The target is a HopJ type III effector protein from Sphingobacterium, possibly a single domain of it.

Target sequence: MKESELRTLLQAEVFQFSDVLDLVEREYTYIPTAFKNGAIENGKDENQGSARVLFLGYLHGLSKEDTLRLFGEYYVSVLNSPSGTDHQNIRQFIRYGWSAVSFEGDVLLEK

Starting minibinder: QSRLTDVPLSAFSKEVRRTILELRGLADDLGLSQTEFRVIALSYLVQAQKANGGDPEILARLEAALREAEAEERRRRAQ

Computed backbone of the complex, before any changes:
């Protein structure tokens, strides 16, 4: 069931970041959690949209590319502004991928 | 087939989960398909479970998932 919803979302050509967060809220219990991504160390009160997307991708074994798509319009914004300084977690994940990601705990628990 | 396995992540040690992240990154670097990644990752999980002498029910679920992933990869290659 939960995999079915994520698969459906990823097969759509367009979706918003809020659609991903809505899926997460419906299917998981979210726990604010510190995580590392590339050069960024994020505290449990920092960048928790990225924590949820990255952990969701991790739970489902998603490729770097499919996980990036879960950032929706913000991923598109980063691609259109390669010299920008916003959305640093997206930019770090583009550069370093899964190998530079770690979580201090479980960001998402299945309901 | 977006999920790696039905076995929850909590069944695996931090070291095993770290290795899965590294394998995911390597698969991206090599351009492997999702089914190719599933075969490699599940093969690793089966071996790790056997080495740790873990719950036989978890091992059986991992072995079933591996057989499914291998069949899927054979179908993909036949296309």
């Amino acid at each position: 069931m939960k995999e079915s919803e994520l698969r459906t979302l990823l097969q759509a050509e367009v979706f918003q970041f809020s659609d991903v967060l809505d899926l997460v809220e419906r299917e998981y219990t979210y726990i604010p959690t510190a995580f590392k991504n590339g050069a960024i160390e994020n505290g449990k009160d920092e960048n928790q949209g990225s924590a949820r997307v990255l952990f969701l991708g991790y739970l489902h074994g998603l490729s770097k590319e499919d996980t990036l798509r879960l950032f929706g319009e913000y991923y598109v914004s980063v691609l259109n502004s390669p010299s920008g300084t916003d959305h640093q977690n997206i930019r770090q994940f583009i550069r370093y991928g899964w190998s530079a990601v770690s979580f201090e705990g479980d960001v998402l628990l299945e309901k | 087939q977006s999920r790696l396995t039905d076995v929850p992540l909590s069944a695996f040690s931090k070291e095993v989960r770290r290795t899965i992240l590294e394998l995911r990154g390597l698969a991206d670097d090599l351009g492997l398909s999702q089914t190719e990644f599933r075969v490699i990752a599940l093969s690793y999980l089966v071996q790790a479970q056997k080495a740790n002498g873990g719950d036989p029910e978890i091992l059986a679920r991992l072995e079933a998932a591996l057989r499914e992933a291998e069949a899927e990869e054979r179908r993909r290659r036949a296309q």

Nothing here is measured in the laboratory: structures and effects on binding are all computed predictions.

We begin with Leu9→Phe/Leu21→Lys in the binder, and predicted binding is essentially unchanged. Leu9, in a loop, lies against target Phe55, Tyr58 and Leu59, whereas Phe9 meets Leu59, His60 and Gly61 in a shifted pose. In the binder's first helix, Lys21 keeps leucine's contacts with target Tyr58 and Trp98 and hydrogen-bonds to the backbone of Trp98 and Val101. Binder Arg18 loses its own backbone bonds nearby, so the changes may cancel. The starting sequence remains the current lead.

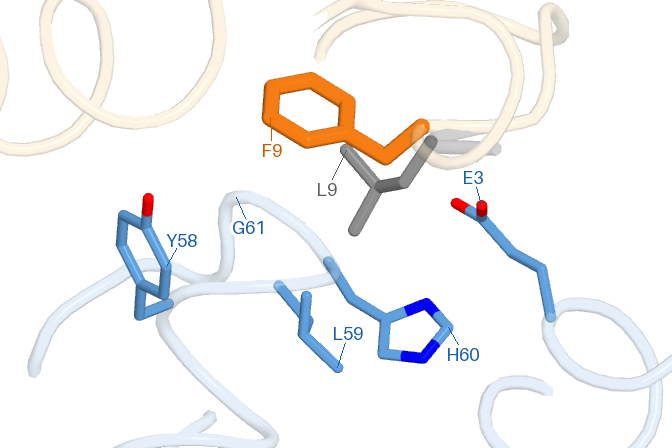
Leu9→Phe near target Tyr58, Leu59, His60 and Gly61, with the old binder laid onto the new pose, the old side chain gray, the new one orange and target residues blue. Here and below, any dashes link polar atoms that lie close in one sampled model; the description keeps to bonds found in a majority of the models.

Leu4→Gln/Phe37→Leu gives a large predicted loss. Loop residue Leu4 only grazes target His60, while Phe37, in the second helix, rests on target Gly61. The variant cannot be placed reliably, and we cannot tell which substitution is responsible.

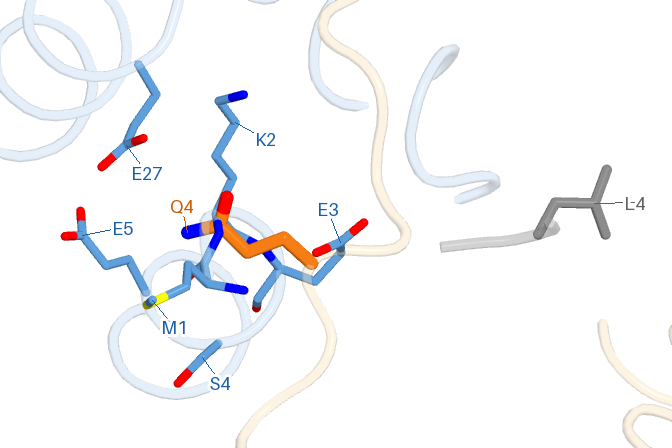
Leu4→Gln, laid onto the earlier pose, near target Met1 through Glu5.

Asp6→Glu is expected to leave affinity about the same. Neither acidic side chain makes lasting contact with the target from this loop position, and we keep Asp6.

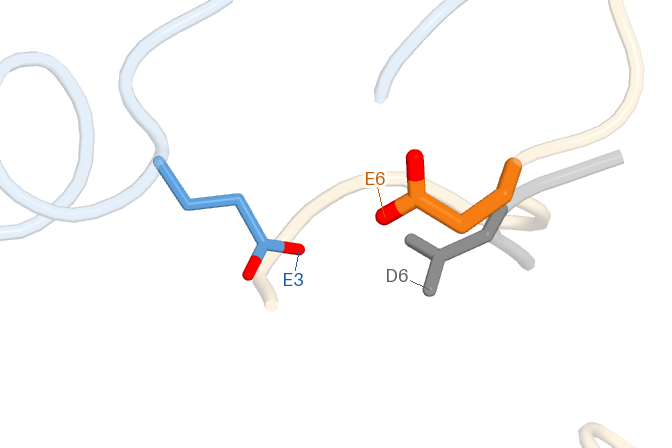
Asp6→Glu with target Glu3.

With Leu21→Gly/Glu22→Asp, predicted binding is much weaker, and no dependable pose emerges. Glycine removes the side chain that covers target Tyr58 and Trp98, whereas Glu22 has no steady partner. Lost packing is a plausible cause, although both new residues also tend to destabilize helices.

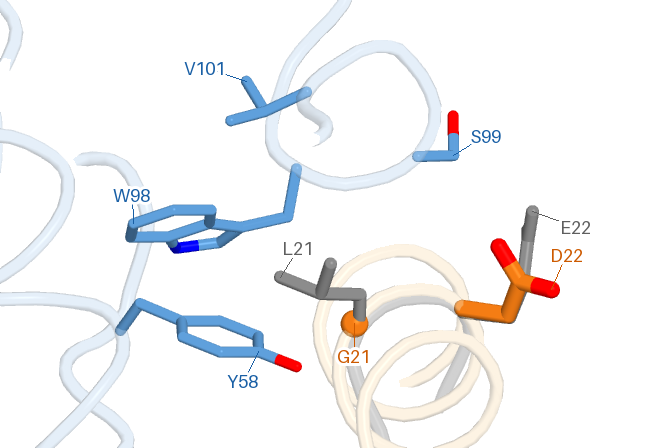
Leu21→Gly/Glu22→Asp with target Tyr58, Trp98, Ser99 and Val101.

Phe37→Asn is expected to reduce affinity sharply, and the binder's placement becomes uncertain. Having no side chain, target Gly61 leaves its backbone open to a flat ring. A small, polar asparagine probably cannot provide that cover.

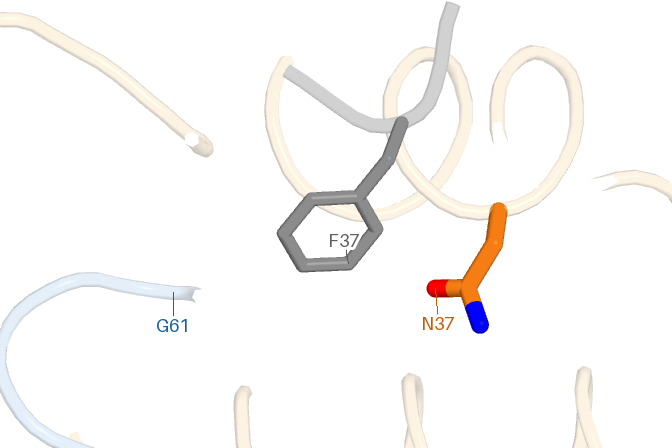
Phe37→Asn beside target Gly61.

Arg24→Ser brings a large predicted loss. From the first helix, Arg24 hydrogen-bonds to the backbone of target Gly61 and lies along Leu62, Ser63 and Trp98. Serine is presumably too short for either job, and the model finds no convincing arrangement.

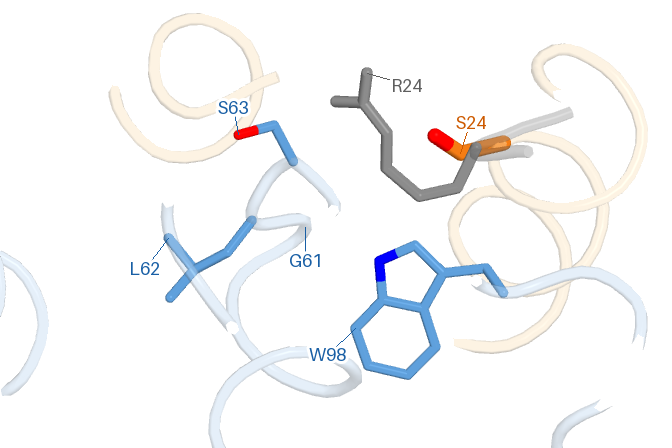
Arg24→Ser with target Gly61, Leu62, Ser63 and Trp98.

Arg3→Leu produces a large predicted gain. Arg3, in the N-terminal loop, forms salt bridges with target Glu3 and Glu110, while leucine merely brushes Leu59. These contacts do not explain the gain. This design becomes the current lead.

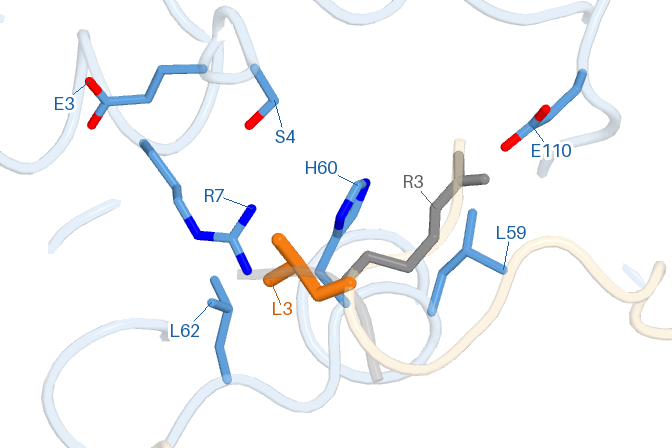
Arg3→Leu with target Glu3, Leu59 and Glu110.

On that background, Leu9→Phe/Leu21→Phe makes predicted binding far weaker. The leucines it replaces touch target Phe55 and Leu59 from position 9, and Tyr58 and Trp98 from position 21. Two larger rings may crowd this surface, but without a trustworthy pose we cannot blame either one.

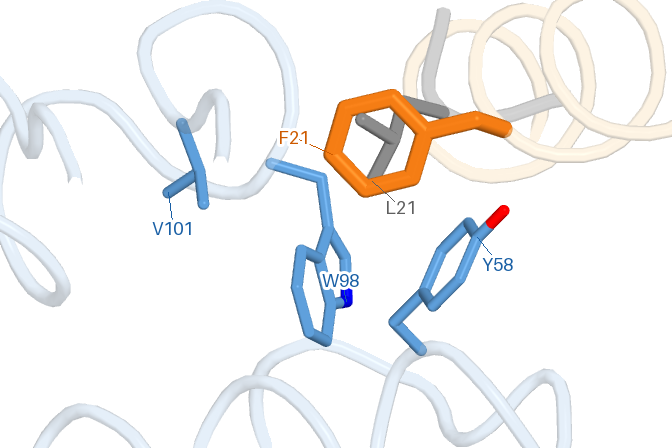
Leu21→Phe with target Tyr58, Trp98 and Val101.

Leu3→Arg/Leu21→Phe is expected to enhance affinity greatly. The restored Arg3 lies against target His60 and pairs with Glu110. Phe21 retains Tyr58 and Trp98 and also reaches Val101 and Phe103, a nonpolar patch well suited to an aromatic ring.

The pose shifts, bringing binder Leu9 against target Phe103 and letting the backbone of Leu9 and Ser10 hydrogen-bond to target Asp106. Binder Arg17 gives up its salt bridge to Asp106, and Arg18 its bonds to the backbone of Ser99 and Val101. This design is now the current lead. It differs from the starting sequence only by Phe21, which isolates that substitution as the source of the predicted gain over the start.

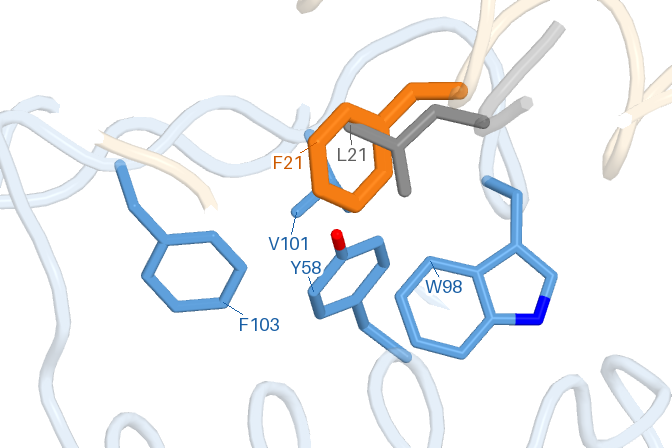
Leu21→Phe with target Tyr58, Trp98, Val101 and Phe103.

For Arg24→Ile, the result is a large predicted loss, with no well-defined complex. Isoleucine offers nonpolar bulk, but lacks arginine's reach and cannot hydrogen-bond to target Gly61 through its side chain. Together with serine, it suggests that this site needs both length and a donor at the tip.

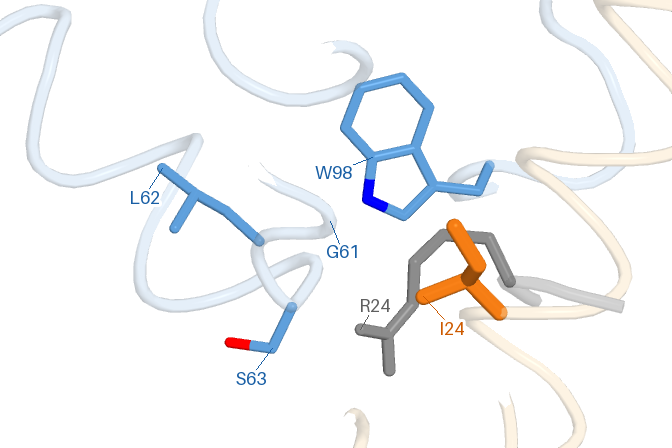
Arg24→Ile, laid onto the earlier pose, with target Gly61, Leu62, Ser63 and Trp98.

Ser10→Lys makes little difference to predicted binding. This loop residue loses its side-chain hydrogen bond to target Asp106, keeps the backbone one and picks up contact with Gly105. The hydroxyl therefore seems dispensable, though Ser10 stays in the current lead.

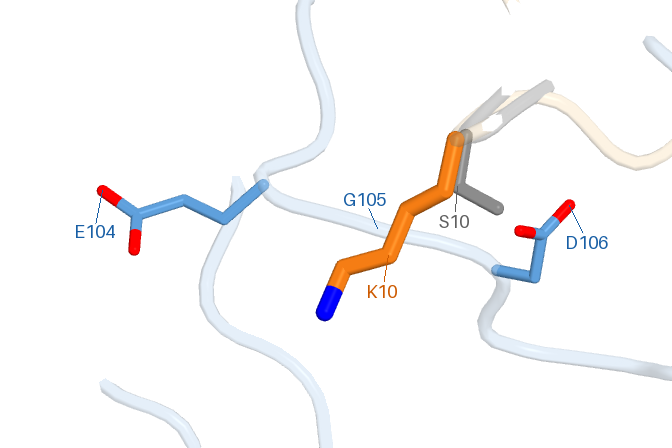
Ser10→Lys with target Glu104, Gly105 and Asp106.

Arg3→Leu/Asp28→Glu is expected to reduce affinity substantially. Leu3 trades the Glu110 salt bridge for contacts with target Leu6, Arg7 and Leu62, while keeping His60. In the first helix, Glu28 retains aspartate's bond to the target Lys64 backbone but exchanges Ser63 for Trp98. The pose moves, and binder Leu9 leaves target Phe55 and Tyr58, which may be the cost. Neither substitution is isolated here, but the earlier benefit of Leu3 does not carry over to this combination.

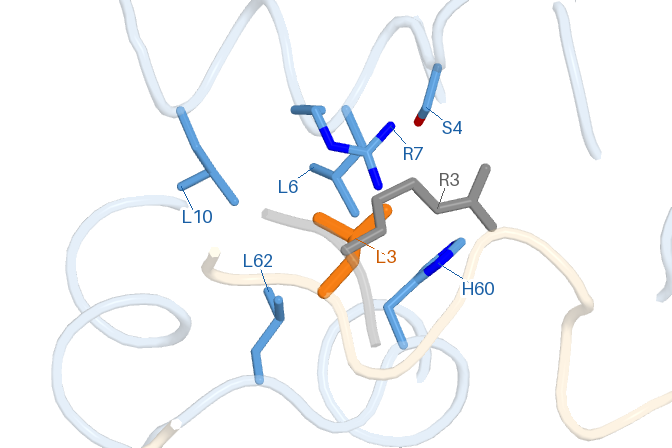
Arg3→Leu, with the old binder laid onto the new pose, near target Leu6, Arg7, His60 and Leu62.

Predicted binding is much weaker with Gln1→Ala/Phe21→Val. Either residue at the binder's N-terminus only skims target Arg7. Val21 still touches target Tyr58 and Trp98 but falls short of Val101 and Phe103. As the pose shifts, binder Leu9 loses Phe103 and Asp106, and Arg18 regains its earlier backbone bonds. The smaller side chain at 21 is the likelier cause, though the two substitutions come together.

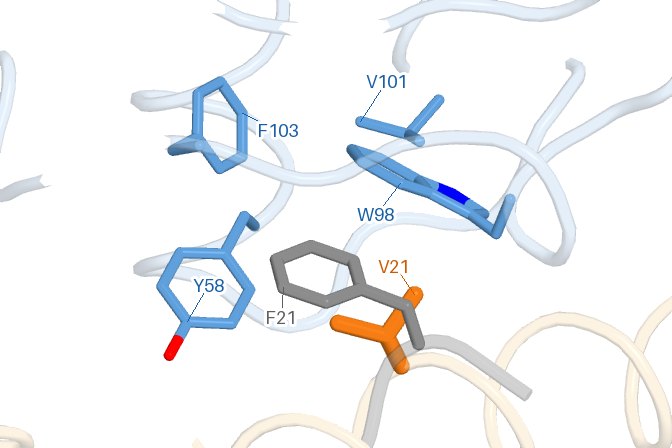
Phe21→Val with target Tyr58, Trp98, Val101 and Phe103.

Pro8→Arg leads to a large predicted loss and an unresolved binding mode. Pro8 hardly meets target Asp106, so its contacts explain little. Its rigid ring may instead shape the loop that presents binder Leu9 and Ser10.

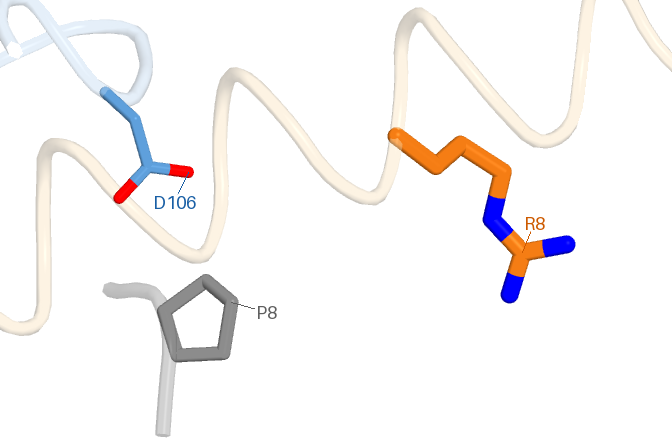
Pro8→Arg, laid onto the earlier pose, near target Asp106.

Leu9→Met is expected to reduce affinity markedly, and the model no longer settles on a pose. Leu9 sits among target Phe55, Tyr58 and Phe103, with its backbone bonded to Asp106. Methionine is also nonpolar, but its longer, more flexible chain may fit these rings less well than branched leucine.

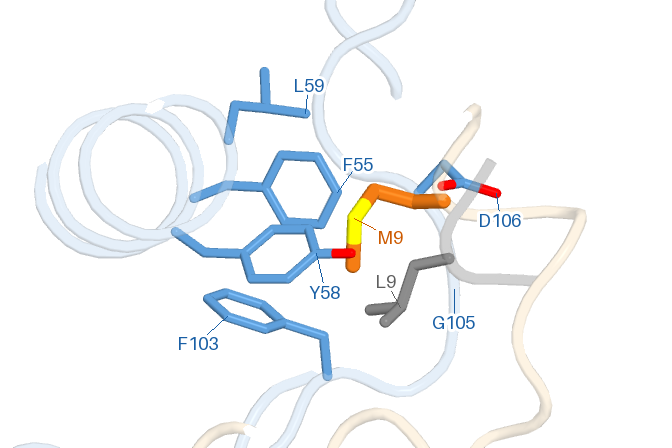
Leu9→Met, laid onto the earlier pose, with target Phe55, Tyr58, Phe103 and Asp106.

Phe21→Trp/Phe37→Tyr gives a large predicted loss. Trp21 keeps all of phenylalanine's partners and adds target Ser102, while Tyr37 still covers Gly61. Binder Leu9, however, loses target Phe103 and touches Gly105. The bigger ring at 21 may displace it, but the new hydroxyl at 37 could also contribute.

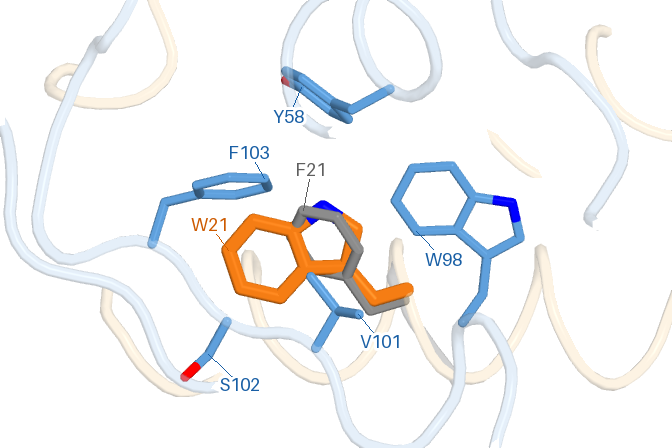
Phe21→Trp with target Tyr58, Trp98, Val101, Ser102 and Phe103.

The best design overall is the starting sequence with just Leu21→Phe. Its interface is modelled with confidence, and its predicted binding is far stronger than at the start.

Best design: QSRLTDVPLSAFSKEVRRTIFELRGLADDLGLSQTEFRVIALSYLVQAQKANGGDPEILARLEAALREAEAEERRRRAQ

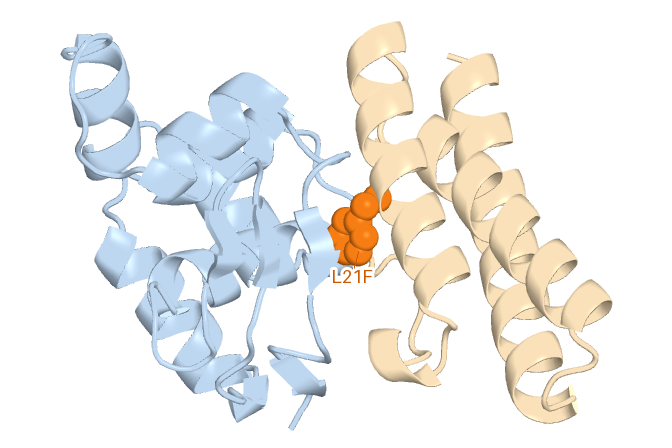
The whole final complex, with the target pale blue, the binder pale orange and the side chain that differs from the start as orange spheres.

So what does this target want? The predictions favor covering its aromatic patch with two well-fitted nonpolar side chains: binder Phe21 against target Tyr58, Trp98, Val101 and Phe103, and binder Leu9 against Phe55, Tyr58 and Phe103. Around target Gly61, they favor the long hydrogen-bond donor Arg24 and the flat ring of Phe37. Backbone bonds from binder Leu4 to target Leu59, and from Leu9 and Ser10 to Asp106, complete the fit, along with Asp28 at target Lys64.

The predictions argue against serine or isoleucine at binder position 24, asparagine at 37, methionine at 9 and arginine in place of Pro8. Glycine, valine and tryptophan at 21 also fare poorly, though each appears only alongside another substitution. Positions 6 and 10 tolerate the changes tried. The best design pairs Arg3 with target Glu110, but the preference at that position appears to depend on the rest of the binder.